Mutating a minibinder against a thiol-specific antioxidant domain protein

A binder at this site had to satisfy two kinds of chemistry at once. One part of the surface was a helix crowded with acidic and basic side chains, where a charge placed to attract one residue could repel its neighbour. The other was made of loops presenting aromatic rings, aliphatic carbon and open backbone, which called for a matching shape and well-placed hydrogen bonds. The target was an alkyl hydroperoxide reductase subunit C/thiol-specific antioxidant domain-containing protein from Betaproteobacteria, and the binder was a 90-residue miniprotein. All structures and binding effects here were model predictions, and experiments might show otherwise.

Target sequence: MKLKILLFLLLFSNFSFAYEFMPFEINTRNVIEKKYLNQPLIISFWSIDCPYCIDDLKKLGKALSKNKNVKLITVCVDGKESAKKAERILNLAHLPKHEQYQYAEVDEDKLRYSIDPTWYGELPRTYFYDKAHQVTPLSGKISNSFLDAWLNK

Starting binder sequence: DDEEYRRYKRRDARQELRRVLEALERGPEVVLLGRGVRVLERLLERGYEQARRRGNERKARAYAEALEQVQNAESLDEIKRILRDVLSRV

In silico complex, binder last:
């Protein structure tokens, strides 16, 4: 009886956590900005097929472990069919649980435009909000010098 | 916002394509994936339609050829070359 109970408990303890993505839609950027008003904020747009994005996510995870006043939002531009692979990539970047989003809009061109009319879908794409929410957009890999300078503002 | 997006869809395709090329040339470590390629495809389709409405078959053909080339492109360097070529022809 005790051995069967112990074996039964071990079977239940093997359950894994799964990350879920929140839907990113036309107004989601505005909702995020209002929610984190007066806080430094980073919004990172990435794809499972973007190696530079994965490098950036790893860099952000390391830097933000020492800068807990900065809010991180990640937005996977791939749809629900990619959610399991996207989840594994976020785990490999050592990002703690955070507000993670995935594209959920049928009209993706309208979504892109609503995010930023000057963004044409190039990745990586990162938006850096200081405490006053002055926004610095960046396309391409985040350099160490840029990230260090921004974090020490 | 809806009004601004509707105005955007009517903007001159040549100008928007130039802005895309400038954006792609700024960042050496970027990629343009399927969603970004679809933005480019829609701009080339707009250019085709705008040229057709003006009766300019030569420019319309340039846009259509560029659209086919973009759909088959396998690198960012190819996409940049296609954009430079079509912008010289329209």
């Amino acid at each position: 009886m005790k051995l069967k109970i112990l074996l039964f408990l071990l079977l239940f303890s093997n359950f894994s956590f799964a990350y879920e993505f929140m839907p990113f839609e036309i107004n989601t950027r505005n909702v995020i900005e209002k929610k984190y008003l007066n806080q430094p904020l980073i919004i990172s747009f990435w794809s499972i097929d973007c190696p530079y994005c994965i490098d950036d996510l790893k860099k952000l995870g390391k830097a933000l472990s020492k800068n807990k006043n900065v809010k991180l939002i990640t937005v996977c531009v791939d749809g629900k069919e990619s959610a399991k692979k996207a989840e594994r990539i976020l785990n490999l970047a050592h990002l703690p649980k955070h507000e993670q989003y995935q594209y959920a809009e049928v009209d993706e061109d309208k979504l892109r435009y609503s995010i930023d009319p000057t963004w044409y879908g190039e990745l990586p794409r990162t938006y850096f909000y200081d405490k006053a929410h002055q926004v610095t957009p960046l396309s391409g890999k985040i350099s160490n010098s840029f990230l260090d300078a921004w974090l020490n503002k | 916002d809806d009004e601004e997006y509707r105005r955007y869809k009517r903007r001159d395709a040549r100008q928007e394509l130039r802005r895309v090329l400038e954006a792609l040339e700024r960042g050496p470590e970027v990629v343009l994936l399927g969603r970004g390629v679809r933005v480019l495809e829609r701009l080339l389709e707009r250019g085709y339609e705008q040229a057709r409405r003006r009766g300019n078959e030569r420019k319309a053909r340039a846009y259509a050829e560029a659209l086919e080339q973009v759909q088959n492109a396998e690198s960012l360097d190819e996409i940049k070359r296609i954009l430079r070529d079509v912008l010289s022809r329209v």

In the starting model, the binder's first and third helices met the target's charged stretch from Glu108 to Tyr113. Its second helix lay against target Tyr120, and the loop that followed ran past target Cys50, Tyr52 and Leu123. Each mutant was made from the current lead, at first the starting design, and compared with it. Mutations always refer to the binder.

1. E4Y+R42K changed two helices. Binder Glu4, in the first, only grazed target Tyr113, while Arg42, in the third, lay against target Asp109 and formed a salt bridge with it. The predicted result was impaired binding. Tyr4 remained at the fringe of Tyr113, Lys42 kept the contact and the salt bridge, and binder Glu16 gained a hydrogen bond to target Tyr120. These contacts did not explain the loss, and neither mutation could be singled out.

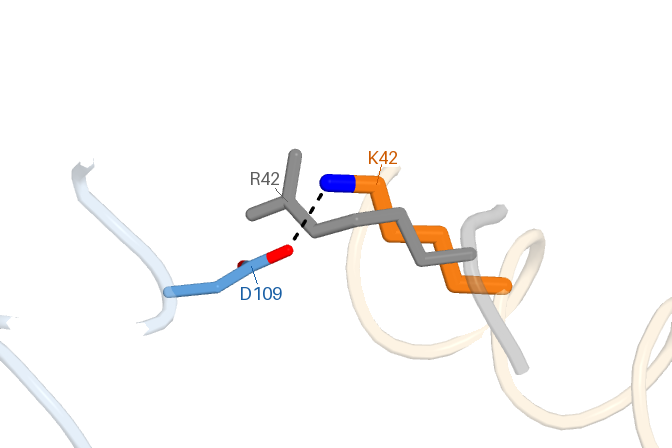
R42K beside target Asp109, with the old side chain in gray, the new one in orange and target residues in blue. Each close-up shows one of several predicted models, with close polar atoms joined by dashes; only those that persist from model to model count as bonds in the text.

2. E4G+L24E replaced two peripheral residues: Glu4, at the edge of target Tyr113, and Leu24, which sat in the second helix and brushed target Glu122. Compared with the current lead, the mutant was predicted to bind more loosely. It could not be placed reliably on the target, so any explanation rested on general chemistry. Glycine tends to destabilize helices, and a new carboxylate near Glu122 might have been repelled.

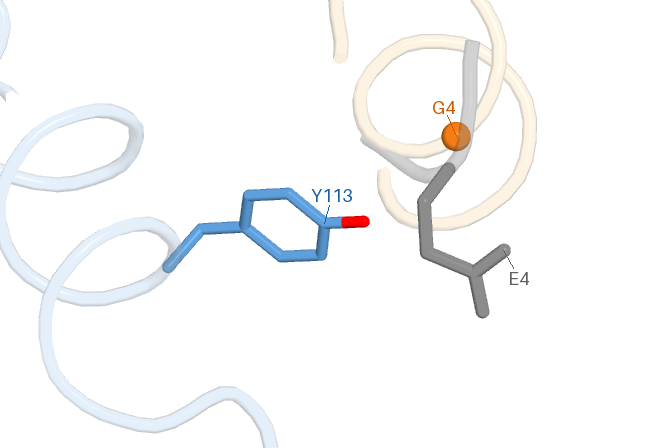
E4G and the nearby target Tyr113.

3. E16K reversed a charge in the second helix, where Glu16 had made only glancing contact with target Tyr120. Modelled binding was reduced. Lys16 settled against that ring, but binder Tyr5 and Tyr8 lost their hydrogen bonds to target Asp109 and Arg112, respectively. The local gain may have been outweighed by a shift in the seating of the first helix, a reason to inspect the whole interface after any mutation.

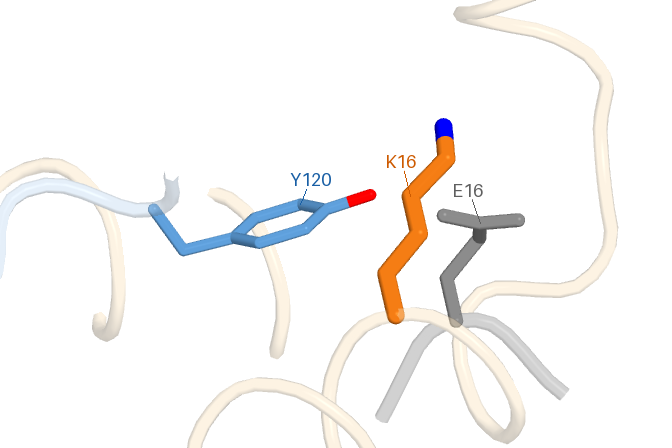
E16K next to target Tyr120.

4. Y5N+E29K altered both ends of the interface. Tyr5, in the first helix, hydrogen-bonded to target Asp109 and rested on Asp109, Lys110 and Tyr113; Glu29, in the loop, lay against target Tyr52 and Lys141. This variant was predicted to be a much weaker binder than the current lead, and no dependable bound arrangement emerged. Asparagine offered far less surface than tyrosine, a plausible cause, although the lysine's share of the damage was unknown.

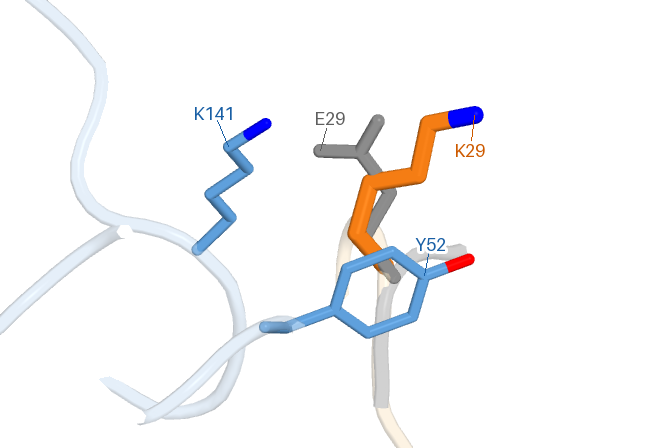
E29K with target Tyr52 and Lys141.

5. R19V put a short, branched side chain in the second helix, where Arg19 had just reached target Tyr120. Computed binding decreased. Val19 packed against the ring, so the interface contacts did not account for the result. Valine's poor helix-forming tendency was one possible cost.

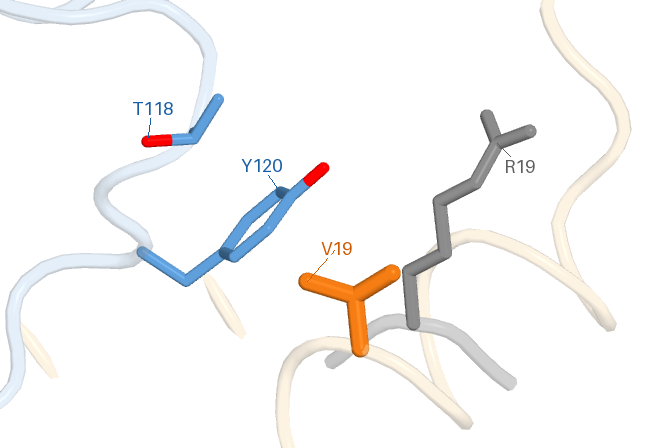
R19V near target Thr118 and Tyr120.

6. Y8Q+L33K removed an aromatic and an aliphatic side chain. Tyr8, in the first helix, hydrogen-bonded to target Arg112 and leaned on Tyr113, while Leu33, in the loop, nestled against target Asp49 and Cys50. A severe impairment of binding was predicted, and the binder's position became uncertain. Glutamine could not reproduce a ring's flat surface, and lysine may have been costly to bury even beside an aspartate. Either could have been responsible.

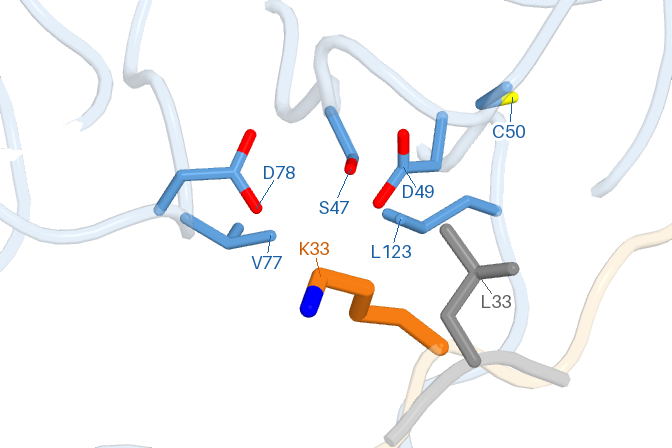
L33K among target Ser47, Asp49, Cys50, Val77, Asp78 and Leu123.

7. E29L+V30L changed adjacent loop residues. Glu29 had contacted target Tyr52 and Lys141, and Val30 had contacted target Glu122 and Ser139. Relative to the current lead, the pair produced looser predicted binding. With no trustworthy model of the complex, the cause stayed open. The leucines may have fitted the loop poorly, and extra hydrophobic surface evidently did not guarantee a gain.

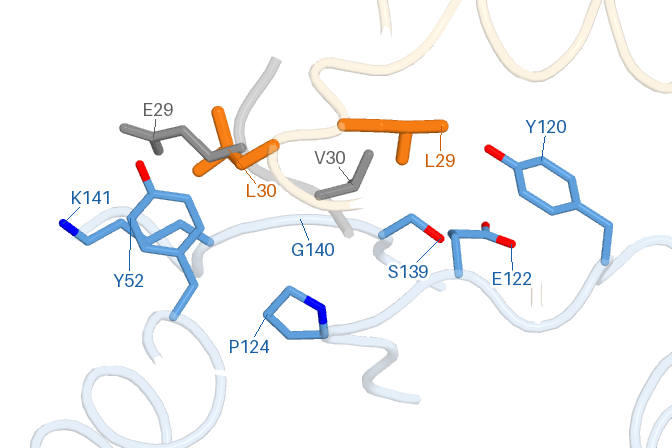
E29L+V30L with target Tyr52, Tyr120, Glu122, Pro124, Ser139, Gly140 and Lys141.

8. Y8Q+L33I again took Tyr8 away from target Arg112 and Tyr113, this time exchanging Leu33, on target Asp49 and Cys50, for its isomer. Modelled binding was sharply reduced, and the docking was unreliable. Keeping position 33 hydrophobic did not rescue the glutamine mutant. That cast suspicion on the shared loss of Tyr8, though isoleucine branches closer to the backbone than leucine and could have carried its own penalty.

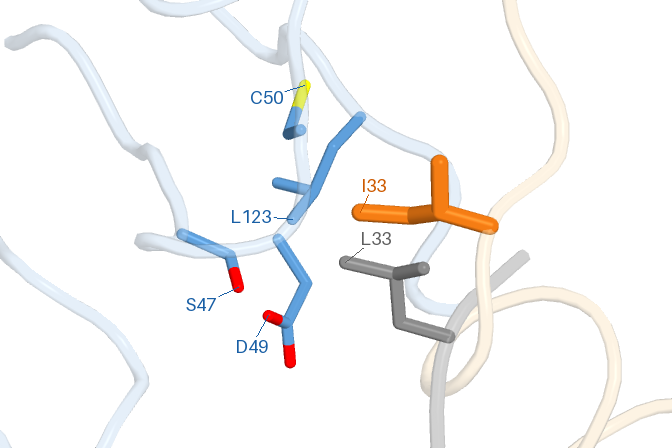
L33I with target Ser47, Asp49, Cys50 and Leu123.

9. Y8K+L33V revisited the same positions, replacing the ring beside target Arg112 and Tyr113 and the leucine beside target Asp49 and Cys50. The mutant was predicted to be a weaker binder, though the drop was smaller than with the glutamine pairs. Its contacts could not be read with confidence. Lysine's long carbon chain might have partly stood in for the ring, but valine could equally have made the difference.

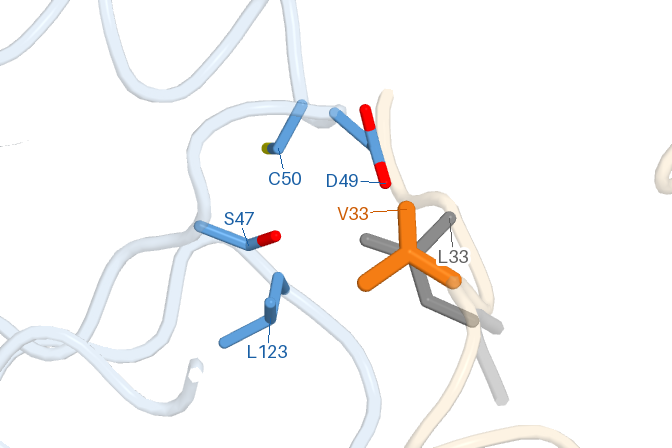
L33V with target Ser47, Asp49, Cys50 and Leu123.

10. Y5L+E29R replaced Tyr5, which had touched target Asp109, Lys110 and Tyr113, and Glu29, which had touched target Tyr52 and Lys141. Computed binding was about unchanged, and the current lead was kept. Leu5 still packed on Lys110 and Tyr113 but no longer engaged Asp109. Arg29 retained the old contacts and formed a backbone-to-backbone hydrogen bond with Lys141, at the price of bringing like charges together. Elsewhere, binder Tyr8 reached target Pro117, Lys9 reached target Asp109 and Glu16 hydrogen-bonded to target Tyr120, while binder Arg35 lost its salt bridge to target Asp78. Gains and losses appeared to cancel.

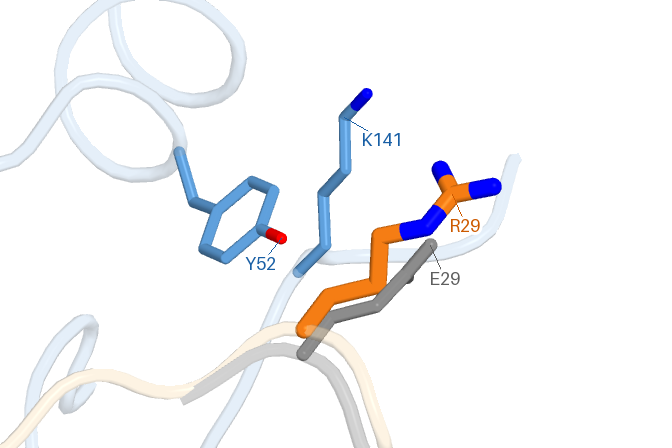
E29R with target Tyr52 and Lys141.

11. E4D shortened the first-helix acid that skimmed target Tyr113. No net effect on binding was predicted, and the mutation was not kept. Asp4 was just as marginal a contact, and preserving the charge at such an outlying position probably left little to disturb.

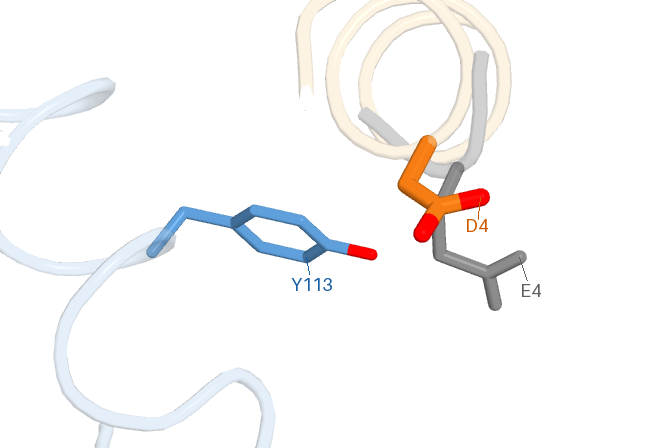
E4D beside target Tyr113.

12. Y5L, on its own, removed the ring that lay across target Asp109, Lys110 and Tyr113 and the hydroxyl that bonded to Asp109. It produced far looser predicted binding than the current lead, with no well-defined complex. Leucine was therefore a poor substitute in this background, probably because it covered less of the patch. The neutral result of mutant 10 suggested that E29R had compensated, so a double mutant could hide a harmful mutation.

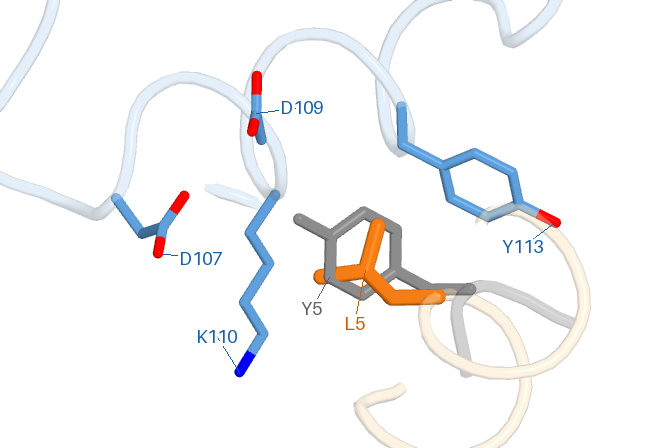
Y5L with target Asp107, Asp109, Lys110 and Tyr113.

13. Y5E placed an acid where the tyrosine had met target Asp109, Lys110 and Tyr113. Modelled binding fell steeply, and the binder found no convincing position. Glutamate might have paired with Lys110, but it also approached target Asp107 and Asp109. Since neutral leucine had fared badly too, loss of the ring was the simpler inference, with repulsion a possible added cost.

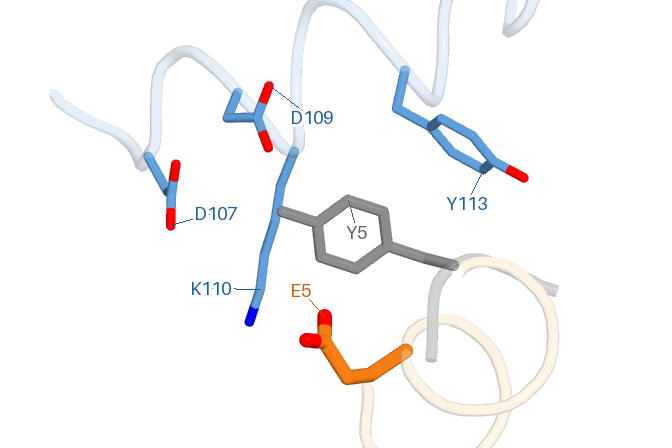
Y5E with target Asp107, Asp109, Lys110 and Tyr113.

14. Y8E+L32Q replaced Tyr8, the partner of target Arg112 and Tyr113, and Leu32, a loop residue in light contact with target Tyr120, Gly121 and Glu122. The result was predicted to be a much weaker binder, whose placement was unresolved. An acid offered to Arg112 was not enough to sustain this pair. Every mutant lacking Tyr8 had now lost ground, but each also carried a loop mutation, so the tyrosine's importance remained an inference.

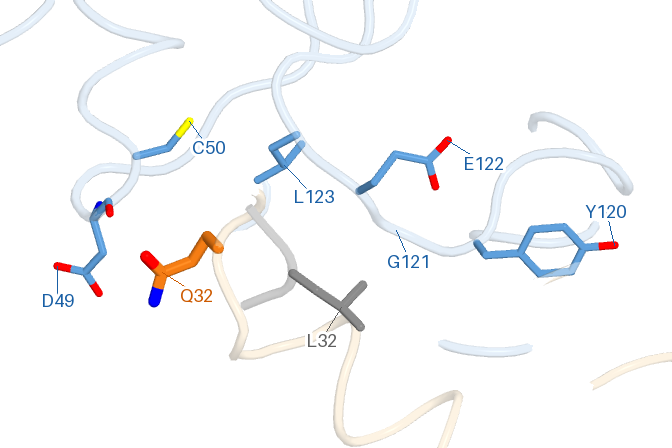
L32Q, with the mutant laid onto the earlier design's pose, near target Asp49, Cys50, Tyr120, Gly121, Glu122 and Leu123.

15. R11F+V31R changed Arg11, a loop residue that barely reached target Tyr113, and Val31, which fitted against target Cys50, Tyr52 and Leu123 and paired its backbone with that of Leu123. Computed binding showed a large decrease, and no credible bound structure was obtained. Forcing a long, charged side chain into valine's largely nonpolar seat seemed the likelier cause, although the phenylalanine could not be cleared.

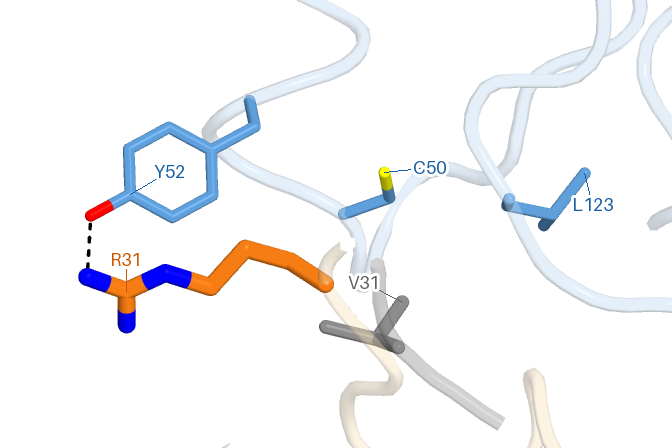
V31R with target Cys50, Tyr52 and Leu123.

16. R35E reversed a charge in the third helix. Arg35 had formed salt bridges with target Asp78 and Glu108, packed against Val77 and Glu108, and hydrogen-bonded to the Val77 backbone. The predicted result was a large enhancement of binding, and this mutant became the current lead. Glu35 kept only the packing on Glu108. Binder Tyr8 gained contact with target Pro117 and Glu16 hydrogen-bonded to target Tyr120, while Tyr5 lost its hydrogen bond to target Asp109 and Val30 left target Ser139. The contacts alone did not explain so large a gain. Arginine may have been costly to bury despite its partners, or the acid may have better suited the nearby target Arg112.

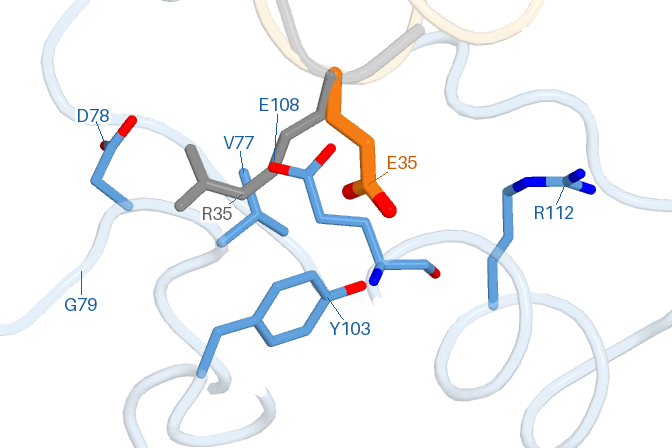
R35E among target Val77, Asp78, Gly79, Tyr103, Glu108 and Arg112.

17. V20L+E29G was made on top of R35E. Val20, in the second helix, rested on target Tyr120. In this lead, Glu29 lay against target Tyr52 and Lys141 and held Lys141 through a salt bridge and a backbone hydrogen bond. The pair produced tighter predicted binding and was carried forward as the current lead. Leu20 stayed on Tyr120, which binder Leu43 now touched as well, while Gly29 kept just the backbone bond. Binder Arg42 came close to the like-charged target Arg112. Leucine may have improved the packing around Tyr120, and glycine may have relaxed the loop, but their contributions were not separated.

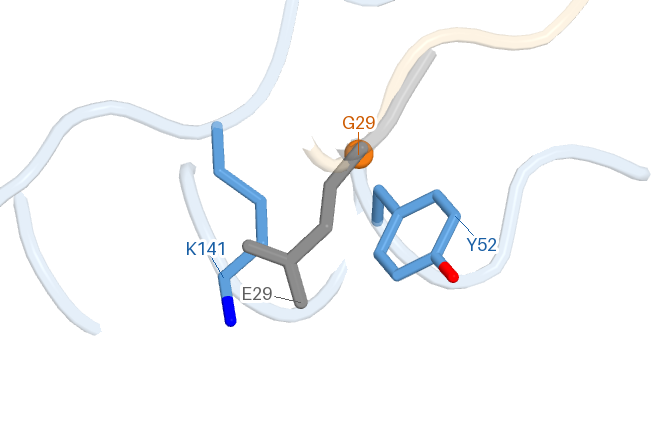
E29G with target Tyr52 and Lys141.

18. E3P introduced proline near the start of the first helix, where Glu3 had no persistent contact with the target. Modelled binding was essentially unchanged, and the current lead stood. Pro3 also stayed clear of the target, although binder Asp2 lost its salt bridge to target Lys110 and Tyr5 lost its packing on target Asp109. Proline is often tolerated in a helix's first turn, and those contacts apparently contributed little.

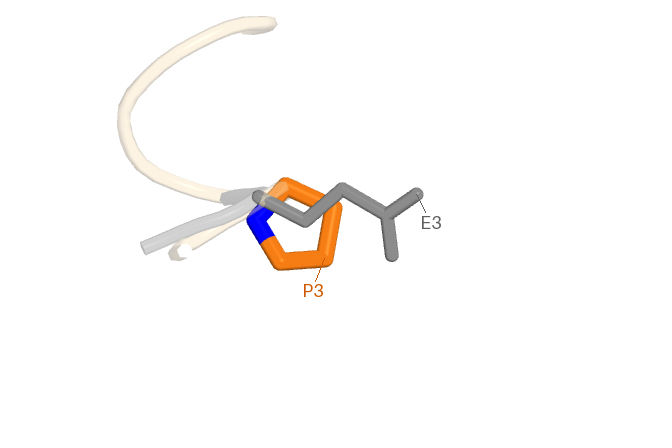
E3P, with no target residue close enough to be drawn.

The best design overall was mutant 17, carrying V20L+E29G+R35E. It was predicted to bind far better than the starting design, and its interface was modelled with confidence.

Final binder sequence: DDEEYRRYKRRDARQELRRLLEALERGPGVVLLGEGVRVLERLLERGYEQARRRGNERKARAYAEALEQVQNAESLDEIKRILRDVLSRV

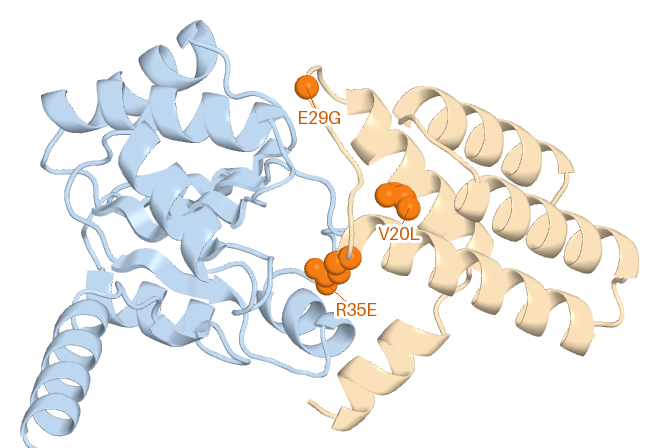
The whole final complex, with the target in pale blue, the binder in pale orange and the side chains that differ from the start as orange spheres.

Against the target's charged helix, the predictions favored tyrosine at binder position 5 and, less certainly, at position 8. In the final model Tyr5 covered target Asp109, Lys110 and Tyr113 and hydrogen-bonded to the Lys110 backbone, while Tyr8 bonded to target Arg112 and rested on Tyr113 and Pro117. The clearest gain came from glutamate in place of arginine at binder position 35, where it finally formed a salt bridge with target Arg112 despite lying near Glu108. Binder Arg38 paired with target Glu108, and Arg42 with both Glu108 and Asp109.

Around target Tyr120, the favored design gathered the nonpolar binder residues Leu20, Val39 and Leu43, along with Arg19 and a hydrogen bond from Glu16. Its loop kept Val31 on target Cys50, Tyr52 and Leu123, Leu33 on Asp49 and Cys50, and Val30 and Leu32 on Glu122. Backbone hydrogen bonds joined binder Val31 to target Leu123, and binder Pro28 and Gly29 to target Lys141, so position 29 needed no side chain in this design.

The predictions argued against removing the first-helix tyrosines, placing lysine at 16 or valine at 19, and, on the evidence of double mutants only, putting charged or polar side chains at 31 to 33. They also warned against judging a design by its salt bridges, since both accepted mutants gave up such pairings and were predicted to bind more tightly.